Residue replacements in a minibinder against a carbamoyl phosphate synthase domain

The target is the MGS-like domain of the carbamoyl phosphate synthase large chain from Lactobacillus helveticus.

Target sequence: MQLPENGNVLLTIEDRDKEKILPIAKRFARIGYRIFATKGTANFLKKNDLHVELVTKVHEDEQADDNILNELRDGKIDLVINTMGHDIEKNSDGFIIRQMAIQQNVPLLTALDTADALLKSLENRSFATDALK

Starting binder sequence: MKKSEFVVDKIAKAFGVDENGKITNEKYKKLDTEEFAELFKKILKDSDVKGSVHFSKDEAALELPGYLITVVYDENGEPVLTVIKI

Predicted complex (target, then binder):
């Protein structure tokens, strides 16, 4: 699967990782990605001056166009970064989002070091494009 | 990138990856993330391609020039391979 230059990334991040996700989110924004997040993550990122598209959680308005599962089904999300605690419950929002991303063949990263590796490659792609000018 | 693409194709073929990314080769279906990481390290060692390997409880990843390959597990605990082209 090819990641677009100006893609849509969904961030669903557990509380202990929110400080770590902030520089990652800034880097995605810098390379032209739109950032989608659930309320807790969105509020944190907005407080730190990032533009973020809010999506509703799994069990909130299931008929809403901005519900996280509908966004995934409609192919509007190009990449999911989803971190969870050590105790993964099958009915948790984090687990359901993870499984929907897998079912819909949306690229899924569950570790921040993997997200960092992907960003380094995407940033290098953007630099190489500029160098050709 | 030519070398990366060869490694990617070799992995997909060996794992028996279907259209949904599910690993169908019985040899690999029961590996955990650390075991996938060790396999990726061996594949890198046997190739001329520079790369790195990452793993956690939930994910194994192989970083190649122009590619990121991930293995995660579905709701049945079965491994799913994704090839991300950059």
């Amino acid at each position: 699967m090819q990641l677009p230059e100006n893609g849509n990334v969904l961030l669903t991040i557990e509380d202990r990782d929110k400080e770590k996700i902030l520089p990652i989110a800034k880097r995605f924004a810098r390379i032209g990605y739109r950032i989608f997040a659930t309320k807790g993550t969105a509020n944190f990122l907005k407080k730190n001056d990032l533009h973020v598209e809010l999506v509703t959680k799994v069990h909130e308005d299931e008929q809403a166009d901005d519900n996280i599962l509908n966004e995934l089904r409609d192919g509007k999300i190009d990449l999911v970064i989803n971190t969870m605690g050590h105790d993964i419950e099958k009915n948790s929002d984090g687990f359901i989002i993870r499984q929907m991303a897998i079912q819909q063949n949306v690229p899924l990263l569950t570790a921040l070091d993997t997200a960092d590796a992907l960003l380094k490659s995407l940033e290098n792609r953007s630099f190489a494009t500029d160098a050709l000018k | 990138m030519k070398k990366s693409e060869f490694v990617v194709d070799k992995i997909a073929k060996a794992f028996g990856v279907d259209e949904n990314g599910k690993i169908t080769n019985e040899k690999y279906k029961k590996l955990d993330t650390e075991e996938f990481a060790e396999l990726f390290k061996k594949i890198l060692k046997d190739s001329d391609v520079k790369g790195s390997v990452h793993f956690s409880k939930d994910e194994a990843a192989l970083e190649l020039p122009g590619y990121l390959i991930t293995v995660v597990y579905d709701e049945n605990g079965e491994p799913v391979l994704t090839v991300i082209k950059i």

All structures and effects on binding are computed rather than measured, and they may be mistaken.

Trial 1 changes the starting binder's aspartate 58 to glycine, glutamate 75 to aspartate and lysine 85 to arginine. Predicted affinity is lower, so the start remains the working design. Loop position 58 loses its salt bridge to target Arg98, the shorter Asp75 no longer reaches target Phe95, and Arg85 drops a backbone hydrogen bond to target Leu3. Any of these losses could contribute.

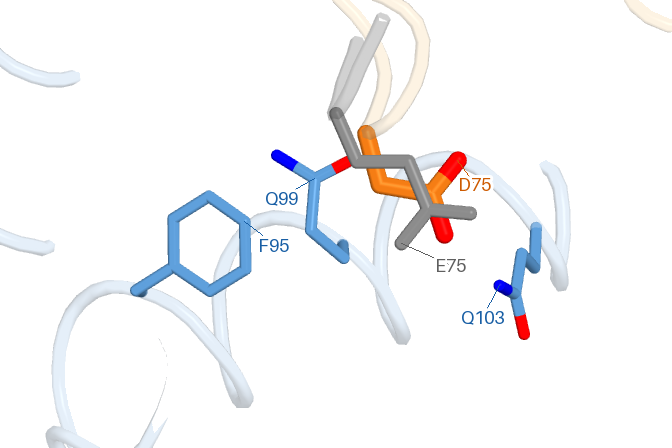
Glutamate 75 to aspartate, with the old side chain gray, the new one orange, and target Phe95, Gln99 and Gln103 blue. The close-ups each come from a single predicted structure, whose polar contacts are dashed; some don't hold up in repeat predictions, and the text doesn't count them.

Trial 2 combines aspartate 9 to asparagine, glutamate 63 to leucine and isoleucine 86 to leucine. Predicted affinity is about the same, and none is kept. Position 9, in the first helix, makes no lasting contact either way. Leu63 settles against target Ala117, while the terminal Leu86 retains target Leu118 and Leu122 but leaves Ser121 and Arg125. These changes may offset each other or simply matter little.

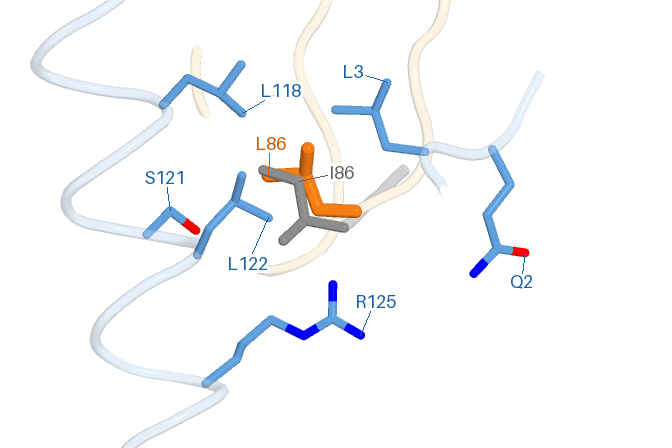
Isoleucine 86 to leucine, beside target Leu118, Ser121, Leu122 and Arg125.

Trial 3 changes threonine 82 to glutamine in the binder's fourth strand. This is predicted to boost binding and enters the working design. Threonine touches only target Met1, whereas glutamine also meets target Leu108 and hydrogen-bonds to its backbone, probably because the longer side chain brings its amide within reach. Elsewhere, binder His54 gains contact with target Asp113 and Thr114.

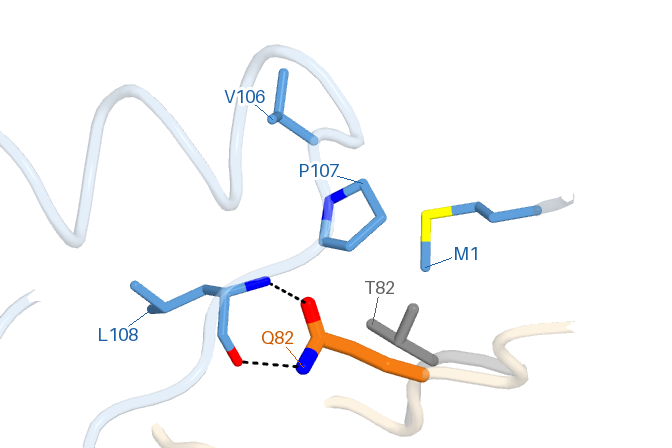
Threonine 82 to glutamine, with target Met1, Val106, Pro107 and Leu108.

Trial 4, threonine 70 to isoleucine in the third strand, leaves predicted affinity essentially unchanged and is not adopted. Threonine only grazes target Leu108, Leu109 and Thr114, while isoleucine rests against Thr114. Binder Asp58 gains contact with target Thr110, but binder Glu59 and Lys85 lose hydrogen bonds to the target backbone, which may cancel any benefit.

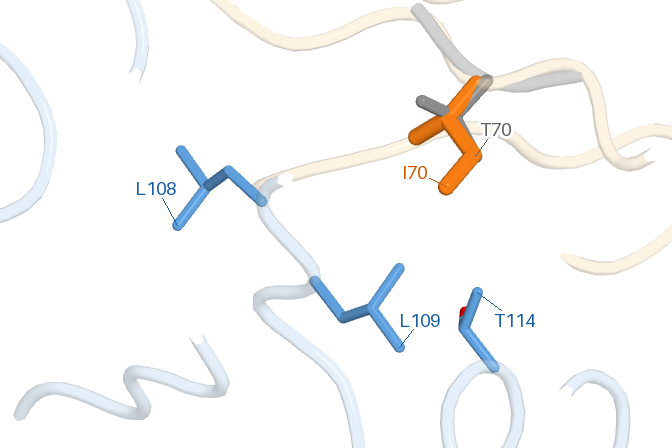
Threonine 70 to isoleucine, facing target Leu108, Leu109 and Thr114.

Trial 5 brings together isoleucine 43 to phenylalanine, glutamate 63 to tyrosine and threonine 70 to glutamate. The variant scores far below the working design. Position 43 stays out of the interface. Tyr63 hydrogen-bonds to target Thr114, but binder His54 loses its contact with that side chain. Glu70 puts a charge beside the nonpolar target Leu108 and Leu109, a plausible cost that this combination cannot isolate.

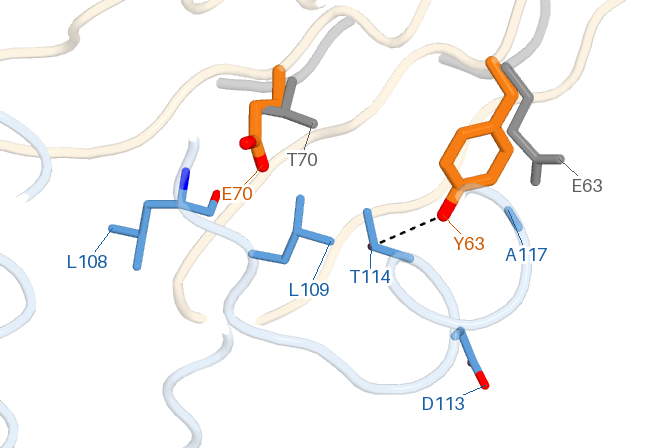
Glutamate 63 to tyrosine and threonine 70 to glutamate, near target Leu108, Leu109, Thr114 and Ala117.

In trial 6 the replacements are leucine 68 to glutamine, glutamate 75 to glutamine and isoleucine 84 to tryptophan. Together they are predicted to diminish binding sharply. Gln68 leaves target Thr114 and offers a polar side chain to target Leu118. Position 75 loses its backbone hydrogen bonds to target Lys90 and Gln99, and the bulky Trp84 exchanges target Leu3 for Met1. A poorer hydrophobic fit may be part of the cause.

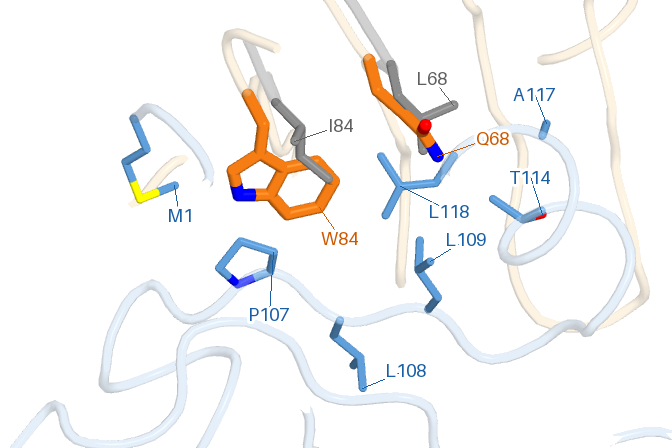
Isoleucine 84 to tryptophan and leucine 68 to glutamine, with target Met1, Pro107, Thr114 and Leu118.

Trial 7 changes glutamine 82 to asparagine, and predicted affinity is much lower. The amide remains, but on a side chain shorter by one methylene group. Contact with target Met1 and Leu108 disappears, including the hydrogen bond to the Leu108 backbone. This suggests that the amide is useful only if it can span the gap, and Gln82 stays.

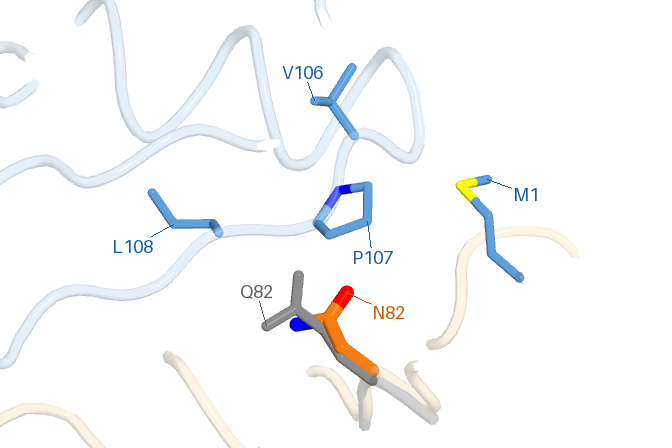
Glutamine 82 to asparagine, beside target Met1, Pro107 and Leu108.

Trial 8 tests glutamate 75 to asparagine, which scores about level with the working design and is not retained. The loop gives up backbone hydrogen bonds to target Lys90 and Gln99, and Asn75 bonds to the backbone of target Phe95 instead. Binder Glu19 and Asn20 gain hydrogen bonds, while binder Asp58 trades its salt bridge with target Arg98 for a hydrogen bond to target His86. A negative charge at position 75 appears dispensable.

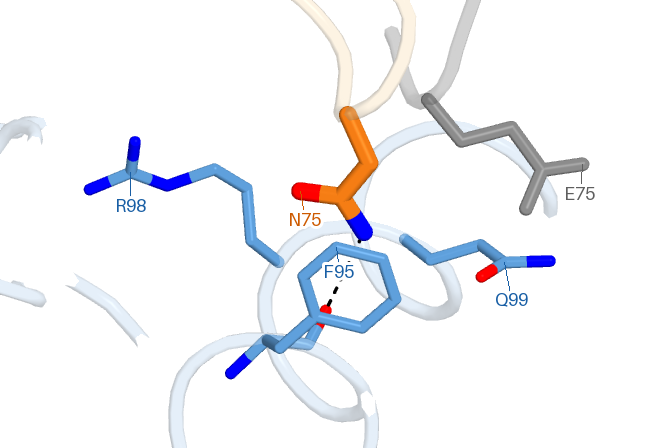
Glutamate 75 to asparagine, near target Phe95, Arg98 and Gln99.

Trial 9 combines glycine 21 to arginine, histidine 54 to lysine and glutamate 63 to leucine. Predicted affinity is higher, and all three join the working design. Where glycine offers no contact, Arg21 reaches from its loop to hydrogen-bond with target Asn105 and the backbone of target Ile102. In the first strand, Lys54 exchanges target Thr114 for Ala117 and stays against target Asp113, whose charge may suit it. Leu63 only brushes target Ala117 and Ser121. The arginine's contacts offer a reasonable explanation, but the contributions cannot be separated.

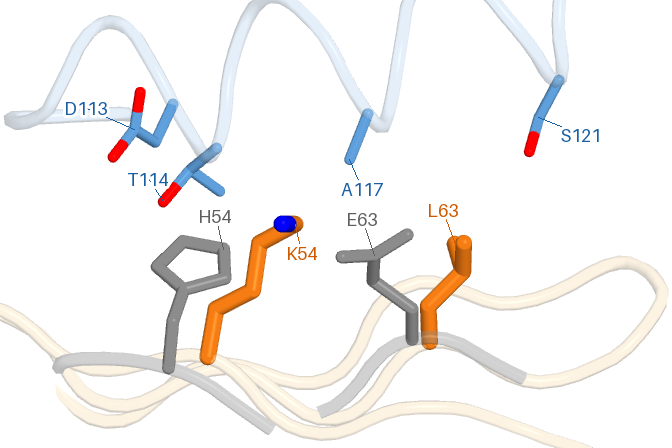
Histidine 54 to lysine and glutamate 63 to leucine, with target Asp113, Thr114, Ala117 and Ser121.

Trial 10 changes aspartate 58 to threonine, glutamate 59 to valine and leucine 68 to phenylalanine. The result scores far below the working design. Thr58 hydrogen-bonds to target Thr110 but forfeits the salt bridge to target Arg98. The valine side chain cannot reproduce the hydrogen bonds from Glu59 to target Thr110, Ala111 and Thr114. Although Phe68 adds contact with target Ala117, the loss of these polar interactions may weigh more.

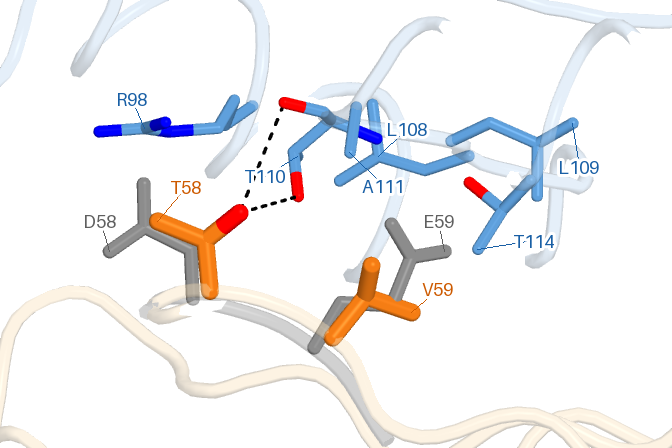
Glutamate 59 to valine and aspartate 58 to threonine, beside target Arg98, Thr110, Ala111 and Thr114.

Trial 11 introduces arginine 21 to glutamine, serine 56 to leucine and lysine 85 to tyrosine. Predicted affinity is far lower. Gln21 keeps a hydrogen bond to target Asn105 but not to the backbone of target Ile102, which also loses contact with binder Val72. Leu56 lies against target Ala111, and Tyr85 preserves the lysine's contacts. Loosening around Ile102 is one possible cause.

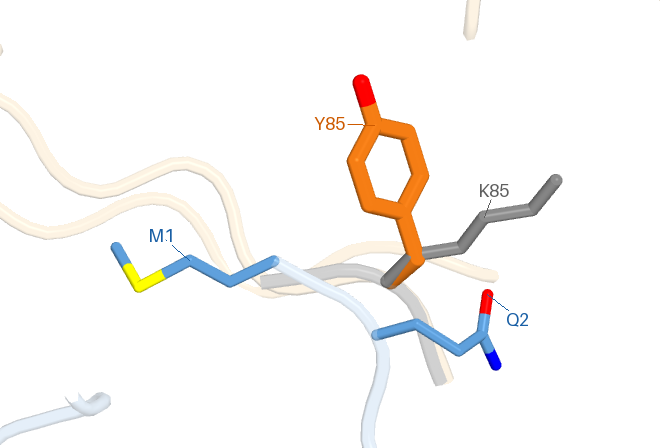
Lysine 85 to tyrosine, alongside target Met1 and Gln2.

Trial 12, leucine 68 to asparagine, is predicted to diminish binding greatly. In the working design this third-strand leucine sits against target Thr114 and Leu118. The variant cannot be placed reliably on the target, so its contacts are unknown. A short polar amide would probably cover that hydrophobic surface poorly.

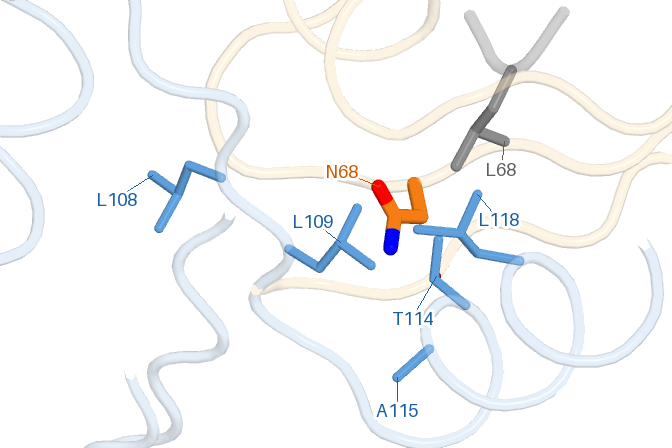
Leucine 68 to asparagine, overlaid on the working design's pose near target Leu109, Thr114 and Leu118.

Trial 13 changes threonine 70 to valine. The variant scores above the working design and succeeds it. Both side chains merely skim target Leu108 and Leu109. Binder Asp58 sits closer against target Arg98, while binder Glu59 and Glu75 lose hydrogen bonds to target Ala111 and Lys90, respectively, so the contacts do not clearly explain the gain. Exchanging a hydroxyl for a methyl may suit the nearby leucines without the extra bulk of isoleucine.

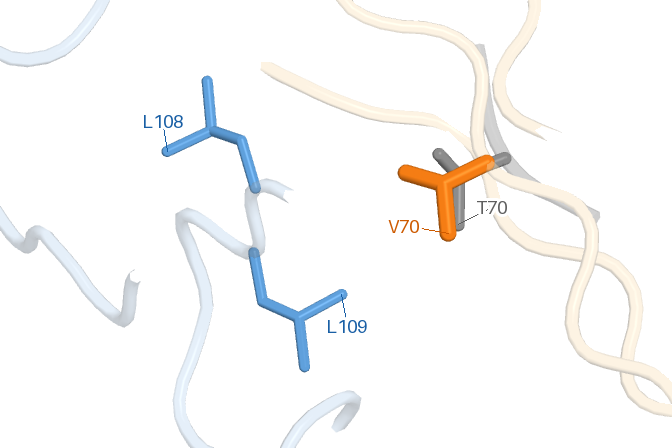
Threonine 70 to valine, facing target Leu108 and Leu109.

Trial 14, aspartate 74 to asparagine, makes no appreciable difference to predicted affinity, and aspartate is retained. Either residue at this third-strand position has only glancing contact with target Gln99 and Ile102. The charge apparently does little for the interface.

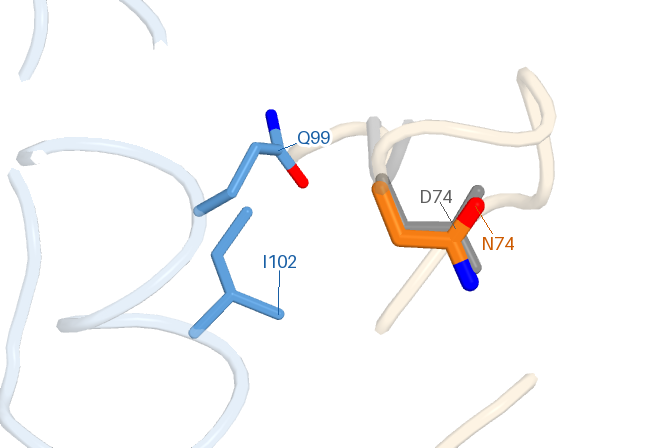
Aspartate 74 to asparagine, near target Gln99 and Ile102.

Trial 15 changes glutamate 59 to lysine in the second strand, and predicted affinity is much lower. Lysine forms a salt bridge with target Asp113 and touches target Ala111, but the hydrogen bonds to target Thr110 and Thr114 vanish. A carboxylate can accept bonds from backbone amides and threonine hydroxyls, which the lysine side chain cannot. The site seems to need an acceptor more than a partner for Asp113.

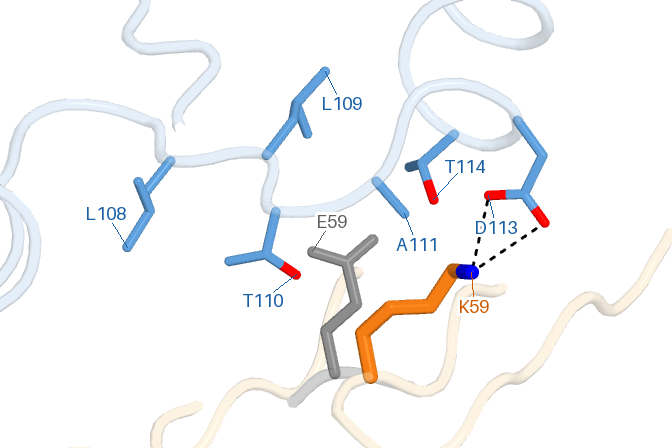
Glutamate 59 to lysine, with target Thr110, Ala111, Asp113 and Thr114.

Trial 16 combines leucine 63 to tyrosine, glutamate 75 to methionine and lysine 85 to arginine. This set is predicted to diminish binding substantially. Met75 and Arg85 keep the contacts of their predecessors. Tyr63 leans on target Ala117 as binder Lys54 loses both that residue and target Asp113. The ring may displace the lysine, although the contacts leave the size of the drop uncertainly explained.

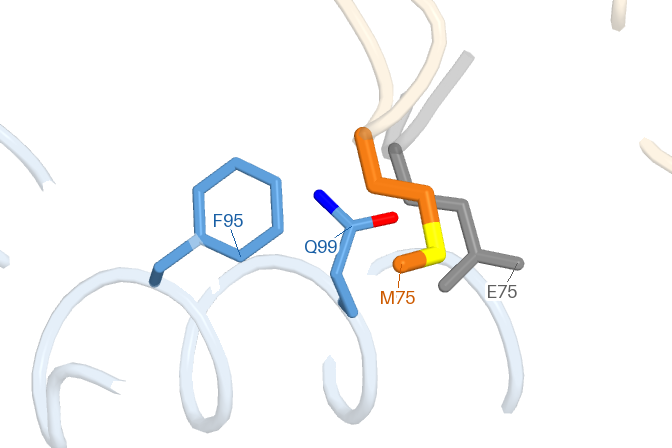
Glutamate 75 to methionine, beside target Phe95 and Gln99.

Trial 17 tests lysine 85 to methionine, which scores far below the working design. Lys85 pairs its backbone with target Met1 and Leu3 and lies against target Gln2. No dependable arrangement of the complex emerges for the variant. Methionine offers the same backbone groups, so the lysine side chain, perhaps through its charge, appears to matter in a way the contacts do not reveal.

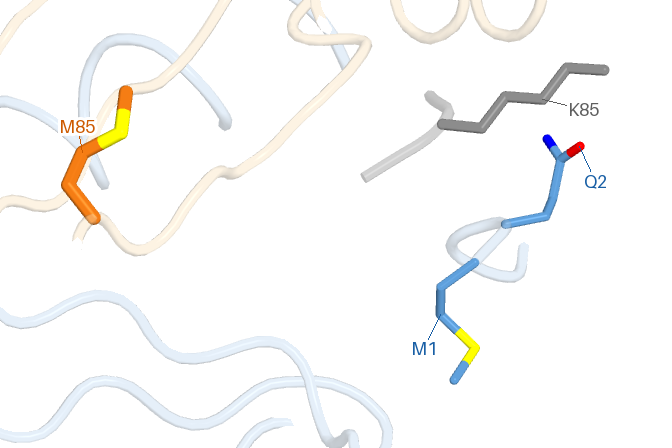
Lysine 85 to methionine, overlaid on the working design's pose beside target Met1 and Gln2.

Trial 18 changes valine 72 to tryptophan, lysine 85 to phenylalanine and isoleucine 86 to tyrosine. Predicted affinity is far lower. Phe85 keeps the backbone pairing, and Tyr86 adds hydrogen bonds to target Ser121 and Arg125. Trp72 reaches target Arg98, however, while binder Asp58 loses its salt bridge there and binder Val80 leaves target Ile102. Crowding by the rings, or the removal of Lys85, may outweigh the new contacts.

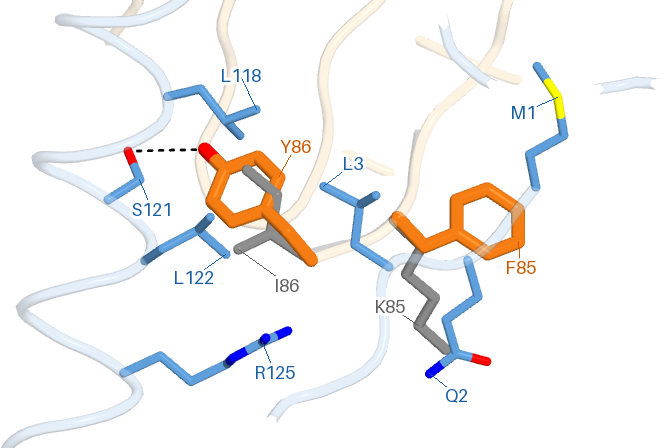
Isoleucine 86 to tyrosine and lysine 85 to phenylalanine, with target Gln2, Leu3, Leu118, Ser121 and Arg125.

The best design overall is that of trial 13, which carries glycine 21 to arginine, histidine 54 to lysine, glutamate 63 to leucine, threonine 70 to valine and threonine 82 to glutamine. Its predicted affinity is far higher than that of the start, and its interface is modelled with confidence.

Final binder sequence: MKKSEFVVDKIAKAFGVDENRKITNEKYKKLDTEEFAELFKKILKDSDVKGSVKFSKDEAALLLPGYLIVVVYDENGEPVLQVIKI

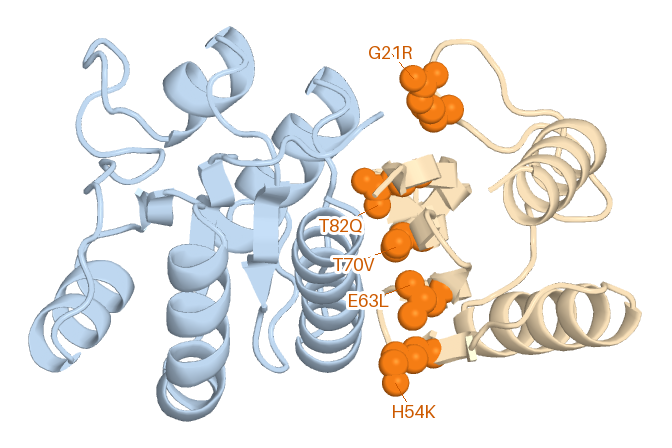
The whole final complex, with the target pale blue, the binder pale orange and the side chains that differ from the start as orange spheres.

The predictions favor a binder whose polar side chains reach the target loop around Leu108 and Thr110. Binder position 82 calls for the length and amide of glutamine, and position 59 for an acceptor such as glutamate, with Asp58 beside it to pair with target Arg98. Aliphatic side chains cover the nonpolar surface: Leu68 and Ile86 on target Leu118, Val72 and Val80 on target Ile102, and Ile84 on target Leu3 and Pro107. At binder position 70, the small, nonpolar valine fares best. The fourth strand pairs with the target's N-terminal residues and does best with lysine at 85. Binder Arg21, Lys54 and Leu63 are favored as a group, while positions 74 and 75 each tolerate asparagine.

The predictions disfavor shortening binder Gln82, making position 68 polar, reversing the charge at 59 and replacing Lys85. Every variant with a newly introduced aromatic residue also scores far below its working design, although always in combination with other replacements. Added contacts do not reliably raise predicted affinity, particularly when existing hydrogen bonds or the salt bridge to target Arg98 are lost in exchange.